# Substitutions in a minibinder against a Pseudomonadota polyketide cyclase

A binder at this site has to cover exposed aromatic and aliphatic side chains while accommodating the charged groups, mostly arginines, that lie among them. The surface is built from both helices and loops, and belongs to a Pseudomonadota protein annotated as polyketide cyclase / dehydrase and lipid transport.

Target sequence: MIDAHCHSSSILVRTDAARAFRLMADGGRQGRWALGSWRRRQVDVNTFVGESMFTGAATWVRLHADPERLTVDYEVAASEGALRFRNAARVIDGPALGHPAGTAVVTLFTWRLADQSDDAWAQIGSTHETEMFLIRALLESGRDGEDDDDGDGEA

Starting design, an 88-residue minibinder: RRSERRRRRAREAEKELRRSEGDDGGGGGDLSEEERRFLIMYVAALMPDPGDEAANNFVRVLMSMNDGDLRRFAEKMVEIYADGDEDE

Computed backbone of the complex, before any changes:
Amino acid sequence: MIDAHCHSSSILVRTDAARAFRLMADGGRQGRWALGSWRRRQVDVNTFVGESMFTGAATWVRLHADPERLTVDYEVAASEGALRFRNAARVIDGPALGHPAGTAVVTLFTWRLADQSDDAWAQIGSTHETEMFLIRALLESGRDGEDDDDGDGEA
Amino acid sequence: RRSERRRRRAREAEKELRRSEGDDGGGGGDLSEEERRFLIMYVAALMPDPGDEAANNFVRVLMSMNDGDLRRFAEKMVEIYADGDEDE
């Protein structure tokens, strides 16, 4: 890493790219994996408020999804009036990278604010790495909210 | 107040993870059923309100993780919560 302006975390998931993208692009379902903005309530068509699992503080998110590129831009702030671009997700079809059919690569990005402390920067990077495990578990278990919860896939 | 309870629980989880790792130098990804139950219960106790539907869904997601992912997820959750306690 030349300059620490962006942190990225990636994971390979055993689901198709369209399904992975729909999880990342759904502001209500983002509360299933976003540790900094959990228990989400929808406030506007693309705007949600949740609660940080770590502090209990309100965290606002506005989403801008592009289904053709499989990208999502996230504005994030402690209040609605302060919403600014901070994070993004990109989904890539696994076969496009030589992985098996029925897989996808999910990547989260965060860009460092000029006045962000070293501790806050390290924490958001670690949080995104941690969220990769939740995203994988949700998508591979089918608990991502796209199907009904009556799936008894326990073997 | 709630933050301090979560921080104490995170420190306790960190100690347990270190003990588990120190025995075999990494654990590979195989966990006994008892170890899985302990890790899941410990991470779930970090939740603000255990026992509501969102907390129950979180536990179900943890139960679906493979052993390697569960271990690594738990380690990272403990690290995140422990970093908040350096004021002591």

Every structure and binding verdict here comes from computation, with nothing measured experimentally. A script chose the substitutions, and each trial was built on, and compared with, the best design so far. Substituted residues always belong to the binder, and the partners they touch to the target.

## Trial 1: p.Ser64Thr and p.Ile80Ser

Ser64, in the binder's third helix, only grazed Ala137 and Ser141, while Ile80, in the fourth, packed against Phe54, Ser126 and Thr127. The variant was inferior by the score, and the starting design was kept.

Thr64 rested on Ser141, but Ser80 scarcely reached the target. Binder Asp49 and Tyr81 also lost their hydrogen bonds to the target backbone. Lost nonpolar packing at position 80 is the likelier cause, though neither substitution was tried alone.

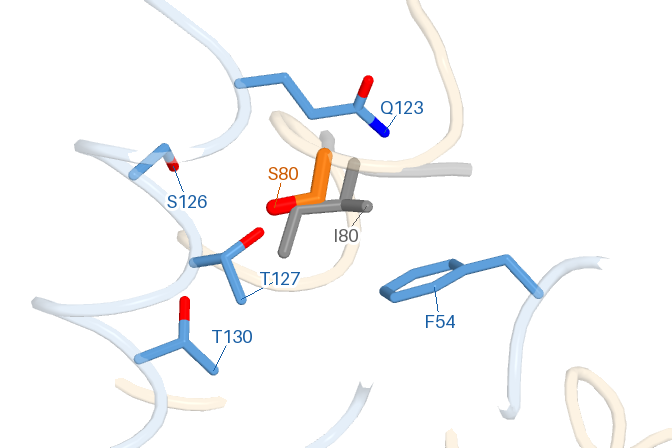
The p.Ile80Ser site near target Phe54, Ser126 and Thr127, with the old side chain gray, the new one orange and target residues blue. Throughout, dashed lines are the polar contacts of just the one model drawn; the discussion ignores those that don't recur across predictions.

## Trial 2: p.Met77Phe

Met77, in the fourth helix, leaned on Thr130. Its replacement was predicted to be beneficial and was carried forward.

Phe77 kept that contact and reached Leu35, Met53 and Phe54, while binder Phe58 also came to touch Leu35. The broad, rigid ring probably filled hydrophobic space that methionine had left open.

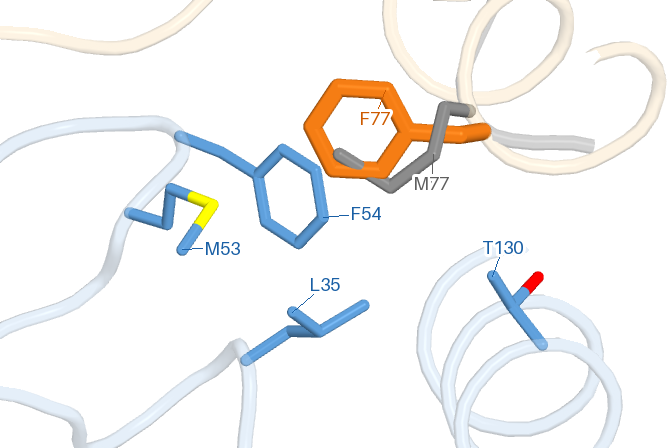
The p.Met77Phe site with target Leu35, Met53, Phe54 and Thr130.

## Trial 3: p.Lys76Phe, p.Phe77Asp and p.Ile80Met

In the fourth helix, Lys76 formed a salt bridge with Glu129 and lay across Thr130 and Phe133. Phe77 occupied the patch around Leu35 and Met53, and Ile80 touched Phe54, Gln123, Ser126 and Thr127. The result was far inferior by the score and was discarded.

The binder shifted on the target. Phe76 found Leu35 and Phe54, but Asp77 held no stable contact and Met80 only brushed Gln123. A carboxylate facing a hydrophobic patch is a plausible culprit, as is the missing salt bridge, but their effects cannot be separated.

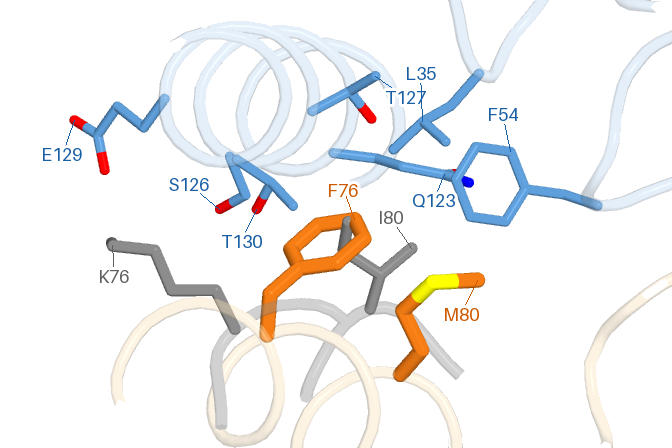
The p.Lys76Phe and p.Ile80Met sites with target Leu35, Phe54, Gln123, Glu129 and Thr130.

## Trial 4: p.Ala54Gln and p.Asn57Asp

In the third helix, Ala54 sat against Trp38 and Arg39, whereas Asn57 had no consistent partner. This pair proved superior by the score and became the best design so far.

Gln54 packed on Arg39 alone, and Asp57 made no lasting contact, so the contacts do not explain the gain. Extra negative charge near the target's arginines may have helped.

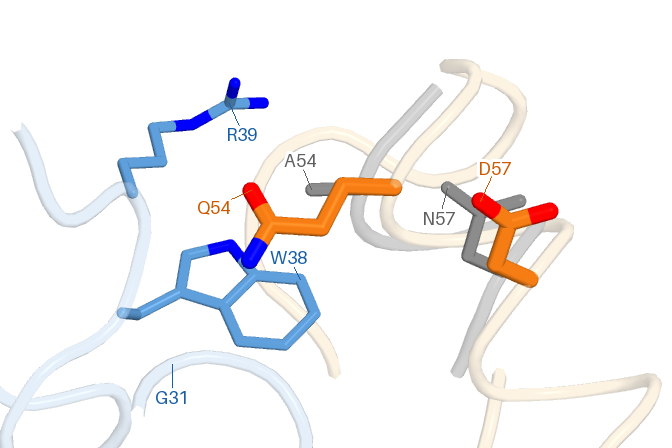
The p.Ala54Gln and p.Asn57Asp sites with target Gly31, Trp38 and Arg39.

## Trial 5: p.Ser64Tyr

Ser64 was still making only glancing contact with Ala137 and Ser141. Tyrosine here was predicted to be neutral and was not adopted.

The ring lay against Ser141 and Arg143, and binder Val61 gained Leu134, but binder Met65 lost Ala137. These changes may simply have offset one another.

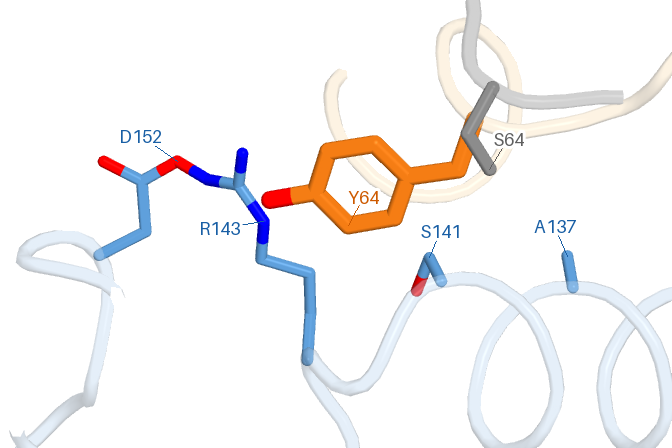
The p.Ser64Tyr site with target Ala137, Ser141 and Arg143.

## Trial 6: p.Pro50Asp, p.Ile80Leu and p.Ala82Met

The loop residues Pro50 and Ala82 had no regular contact with the target, and Ile80 packed against Phe54, Ser126 and Thr127. Together the substitutions were predicted to be beneficial, and all three were carried forward.

Asp50 formed a salt bridge with Arg39. Leu80 preserved the isoleucine's contacts and added Thr130, while Met82 found no partner. Either the charge pair or a better aliphatic fit could account for the gain.

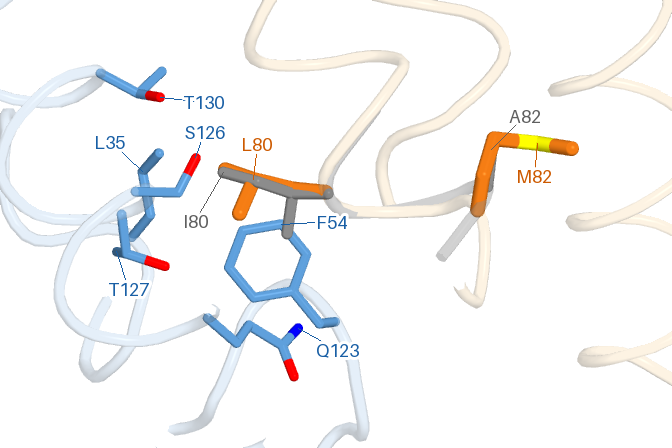
The p.Ile80Leu and p.Ala82Met sites with target Phe54, Ser126, Thr127 and Thr130.

## Trial 7: p.Arg60Asp and p.Val61Thr

In the third helix, Arg60 sat close to the like charge of Arg143, and Val61 packed on Leu138. The score was essentially unchanged, so the best design so far stood.

Asp60 turned the apparent repulsion into a salt bridge, and Thr61 still touched Leu138. Perhaps a charge pair at this edge of the site is too well solvated to be worth much.

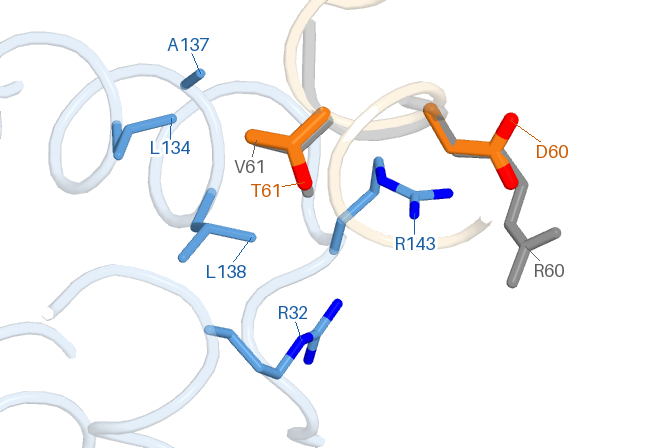
The p.Arg60Asp and p.Val61Thr sites with target Leu138 and Arg143.

## Trial 8: p.Val61Thr and p.Gly84Ala

Val61, on Leu138, was this time replaced along with Gly84, a loop residue with no settled contact. The predicted effect was neutral, and neither substitution was kept.

Thr61 retained Leu138 and hydrogen-bonded to Arg143, Ala84 touched Phe54, and binder Asp57 paired with Arg143. The new polar interactions may have done little more than replace those with water.

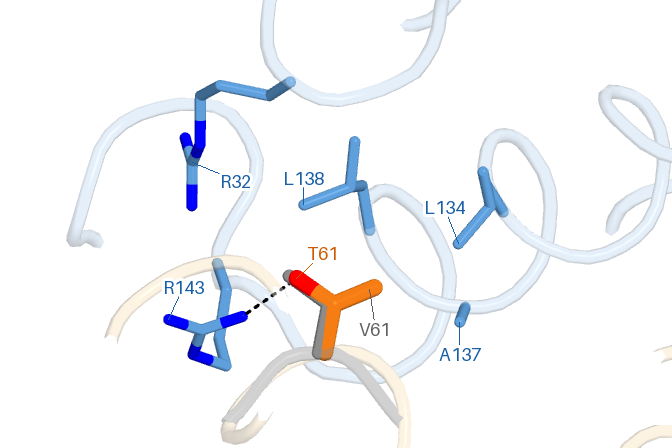
The p.Val61Thr site with target Leu134, Leu138 and Arg143.

## Trial 9: p.Val61Thr and p.Arg72Lys

The substitution of Val61, beside Leu138, was next combined with one at Arg72, which lay on Phe133 from the fourth helix, near the positive Arg136. The variant scored about level with the best design so far, which stayed in place.

Thr61 and binder Asp57 again engaged Arg143. Lys72 kept Phe133 and was no longer close to Arg136. Threonine has nearly valine's shape and lysine has an aliphatic stem like arginine's, which probably explains the tolerance.

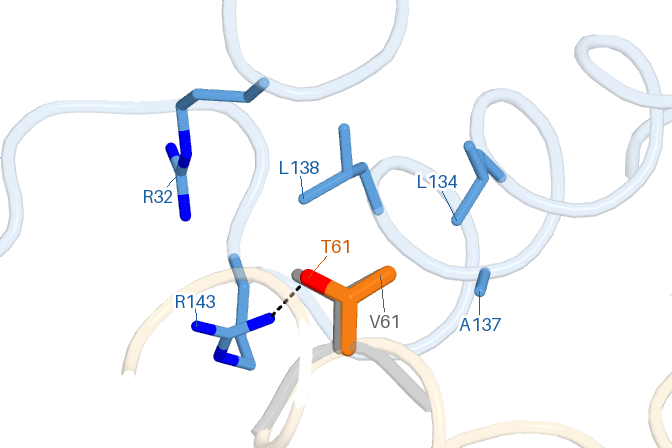
The p.Val61Thr site with target Ala137, Leu138 and Arg143.

## Trial 10: p.Ala13Val, p.Ala45Glu and p.Tyr81Glu

Ala13 and Ala45, in the first and second helices, had no steady partners. Tyr81, in the fourth, packed on Phe54 and hydrogen-bonded to the backbone of Met53. The combination was predicted to be deleterious and was dropped.

Glu81 still touched Phe54 but lacked the hydrogen bond, and Val13 and Glu45 remained without partners. Binder Gln54 and Asp57 also lost contacts they had by then acquired with Trp38 and Arg32, respectively. Losing the tyrosine is the most direct explanation, although the other substitutions could have disturbed the binder's fold.

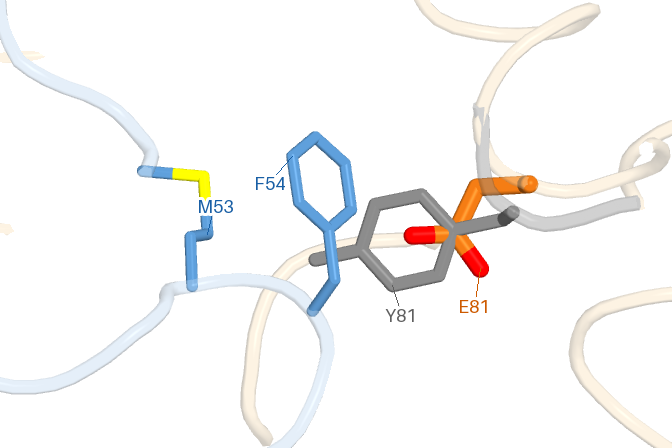
The p.Tyr81Glu site with target Met53 and Phe54.

## Trial 11: p.Glu21Asp, p.Gly26Arg and p.Arg72Lys

Neither Glu21, in the first helix, nor Gly26, in a loop, engaged the target, while Arg72 rested on Phe133 near Arg136. The set came out as neutral in the prediction and was not retained.

Asp21 and Arg26 made no persistent contacts, and Lys72 again packed on Phe133. As in trial 9, the like charges near Arg136 seem to have cost little.

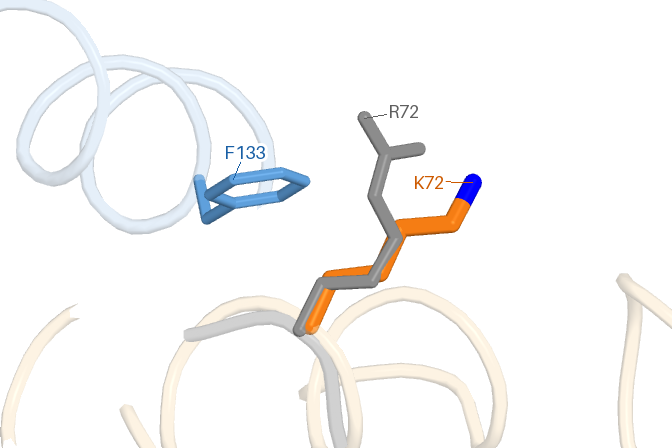
The p.Arg72Lys site with target Phe133.

## Trial 12: p.Lys76Pro

Lys76 paired its charge with Glu129 and laid its stem over Thr130 and Phe133. Proline was predicted to be strongly deleterious, leaving the best design so far unchanged.

Pro76 barely reached Ser126 and Thr130, and the binder settled in a different position, with its Phe58 losing Leu35 and Met53. Besides removing the salt bridge, proline lacks the amide hydrogen that a helix needs, so it probably distorted this central helix.

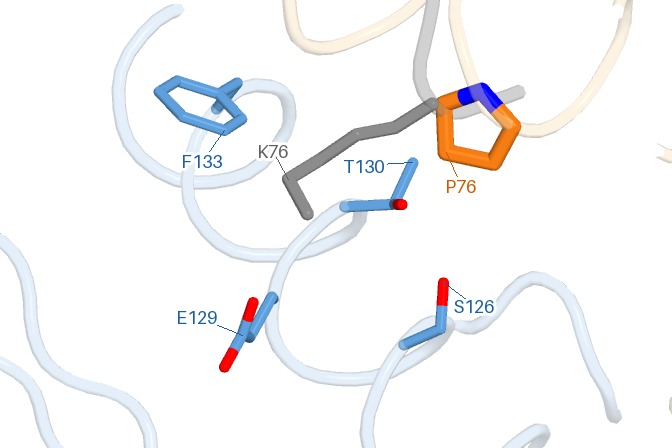
The p.Lys76Pro site with target Ser126, Glu129, Thr130 and Phe133.

## Trial 13: p.Phe58Met, p.Arg72Met and p.Leu80Tyr

Phe58, in the third helix, spanned Leu35, Met53 and Leu134. Arg72 lay on Phe133, and Leu80 fitted among Phe54, Ser126, Thr127 and Thr130. By the score this variant was greatly inferior, and it was set aside.

Met58 kept only Leu134, while Met72 stayed on Phe133. Tyr80 touched Phe54 and hydrogen-bonded to Gln123 but left the serine and threonines. Binder Gln54 gained hydrogen bonds to the target backbone as binder Tyr81 lost its own. Poorer packing at positions 58 and 80 probably outweighed the new bonds.

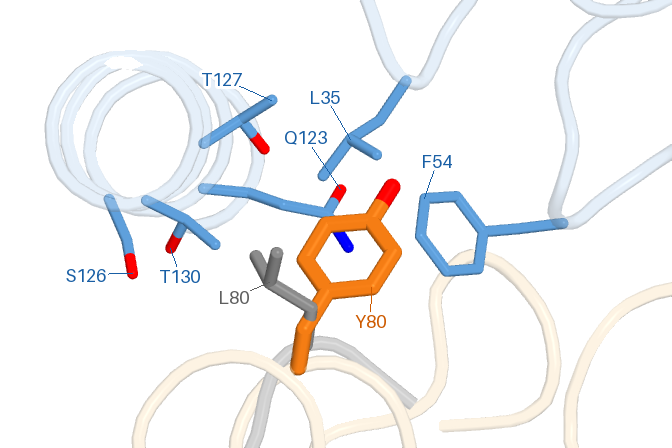
The p.Leu80Tyr site with target Phe54, Gln123, Ser126, Thr127 and Thr130.

## Trial 14: p.Met47Trp and p.Lys76Gln

Met47, in a loop, touched Trp38 and Met53, and Lys76 held Glu129, Thr130 and Phe133. The pair was inferior by the score and went no further.

Trp47 kept the methionine's partners. Gln76 hydrogen-bonded to Thr130 but gave up Glu129 and Phe133. Every replacement of Lys76 lost the salt bridge and accompanied a poorer score, suggesting that the lysine matters, although tryptophan's bulk may have contributed here.

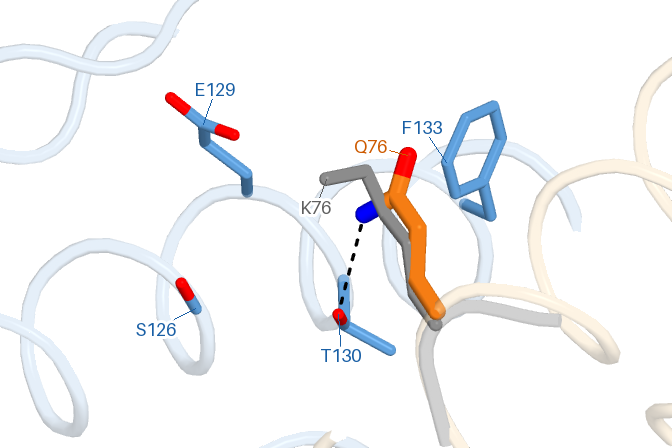
The p.Lys76Gln site with target Glu129, Thr130 and Phe133.

## Trial 15: p.Pro48Met

Pro48, in the same loop as Met47, sat against Trp38 and Met53. The prediction for methionine was strongly deleterious, and it was not kept.

Met48 made no stable contact, and binder Phe58 lost Met53. The proline ring probably both supplied a compact packing surface and held the loop in shape.

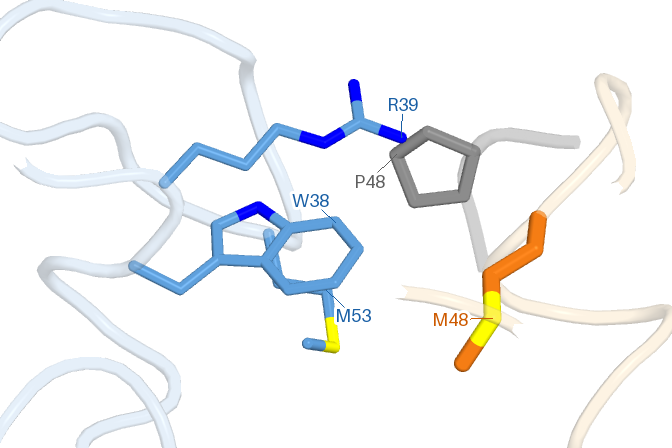
The p.Pro48Met site with target Trp38, Arg39 and Met53.

## The final design and what this target wants

The best design overall came from trial 6 and carried p.Pro50Asp, p.Ala54Gln, p.Asn57Asp, p.Met77Phe, p.Ile80Leu and p.Ala82Met. It was far superior to the start by the score, and its interface was predicted with confidence.

Final sequence: RRSERRRRRAREAEKELRRSEGDDGGGGGDLSEEERRFLIMYVAALMPDDGDEQANDFVRVLMSMNDGDLRRFAEKFVELYMDGDEDE

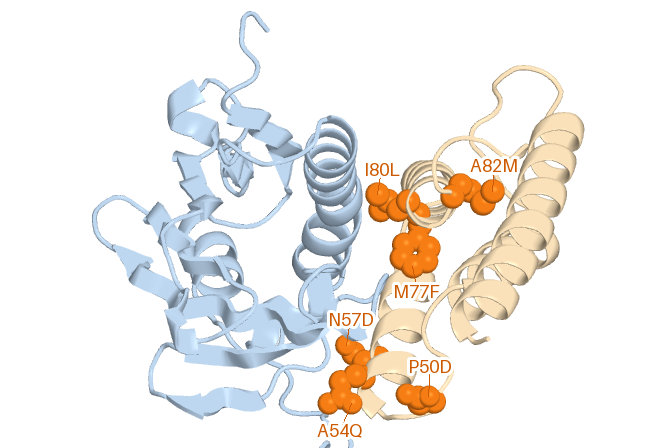
The whole final complex, with the target pale blue, the binder pale orange and side chains that differ from the start as orange spheres.

The predictions favor a binder that covers target Leu35, Met53, Phe54 and Leu134 with well-fitted hydrophobic side chains. The clearest evidence is for phenylalanine at binder position 77. Combined substitutions also point to phenylalanine at 58, a branched aliphatic residue at 80 and tyrosine at 81. Binder Met65 and Phe73, never varied, extend this surface over target Phe133.

Around that core, the models favor proline at binder position 48 against target Trp38 and Met53, and lysine at 76 opposite target Glu129. Acidic residues at binder positions 50 and 57, facing target Arg39 and Arg32, are compatible with the best score, though their separate contributions are unknown. The substitutions tried at 60, 61, 64 and 72 offered no predicted gain.

The things to avoid, on these predictions, are proline within the fourth helix, loss of the loop proline and, less certainly, charged or small polar residues in place of the hydrophobic core. Extra hydrogen bonds at the margins did not appear to make up for lost packing.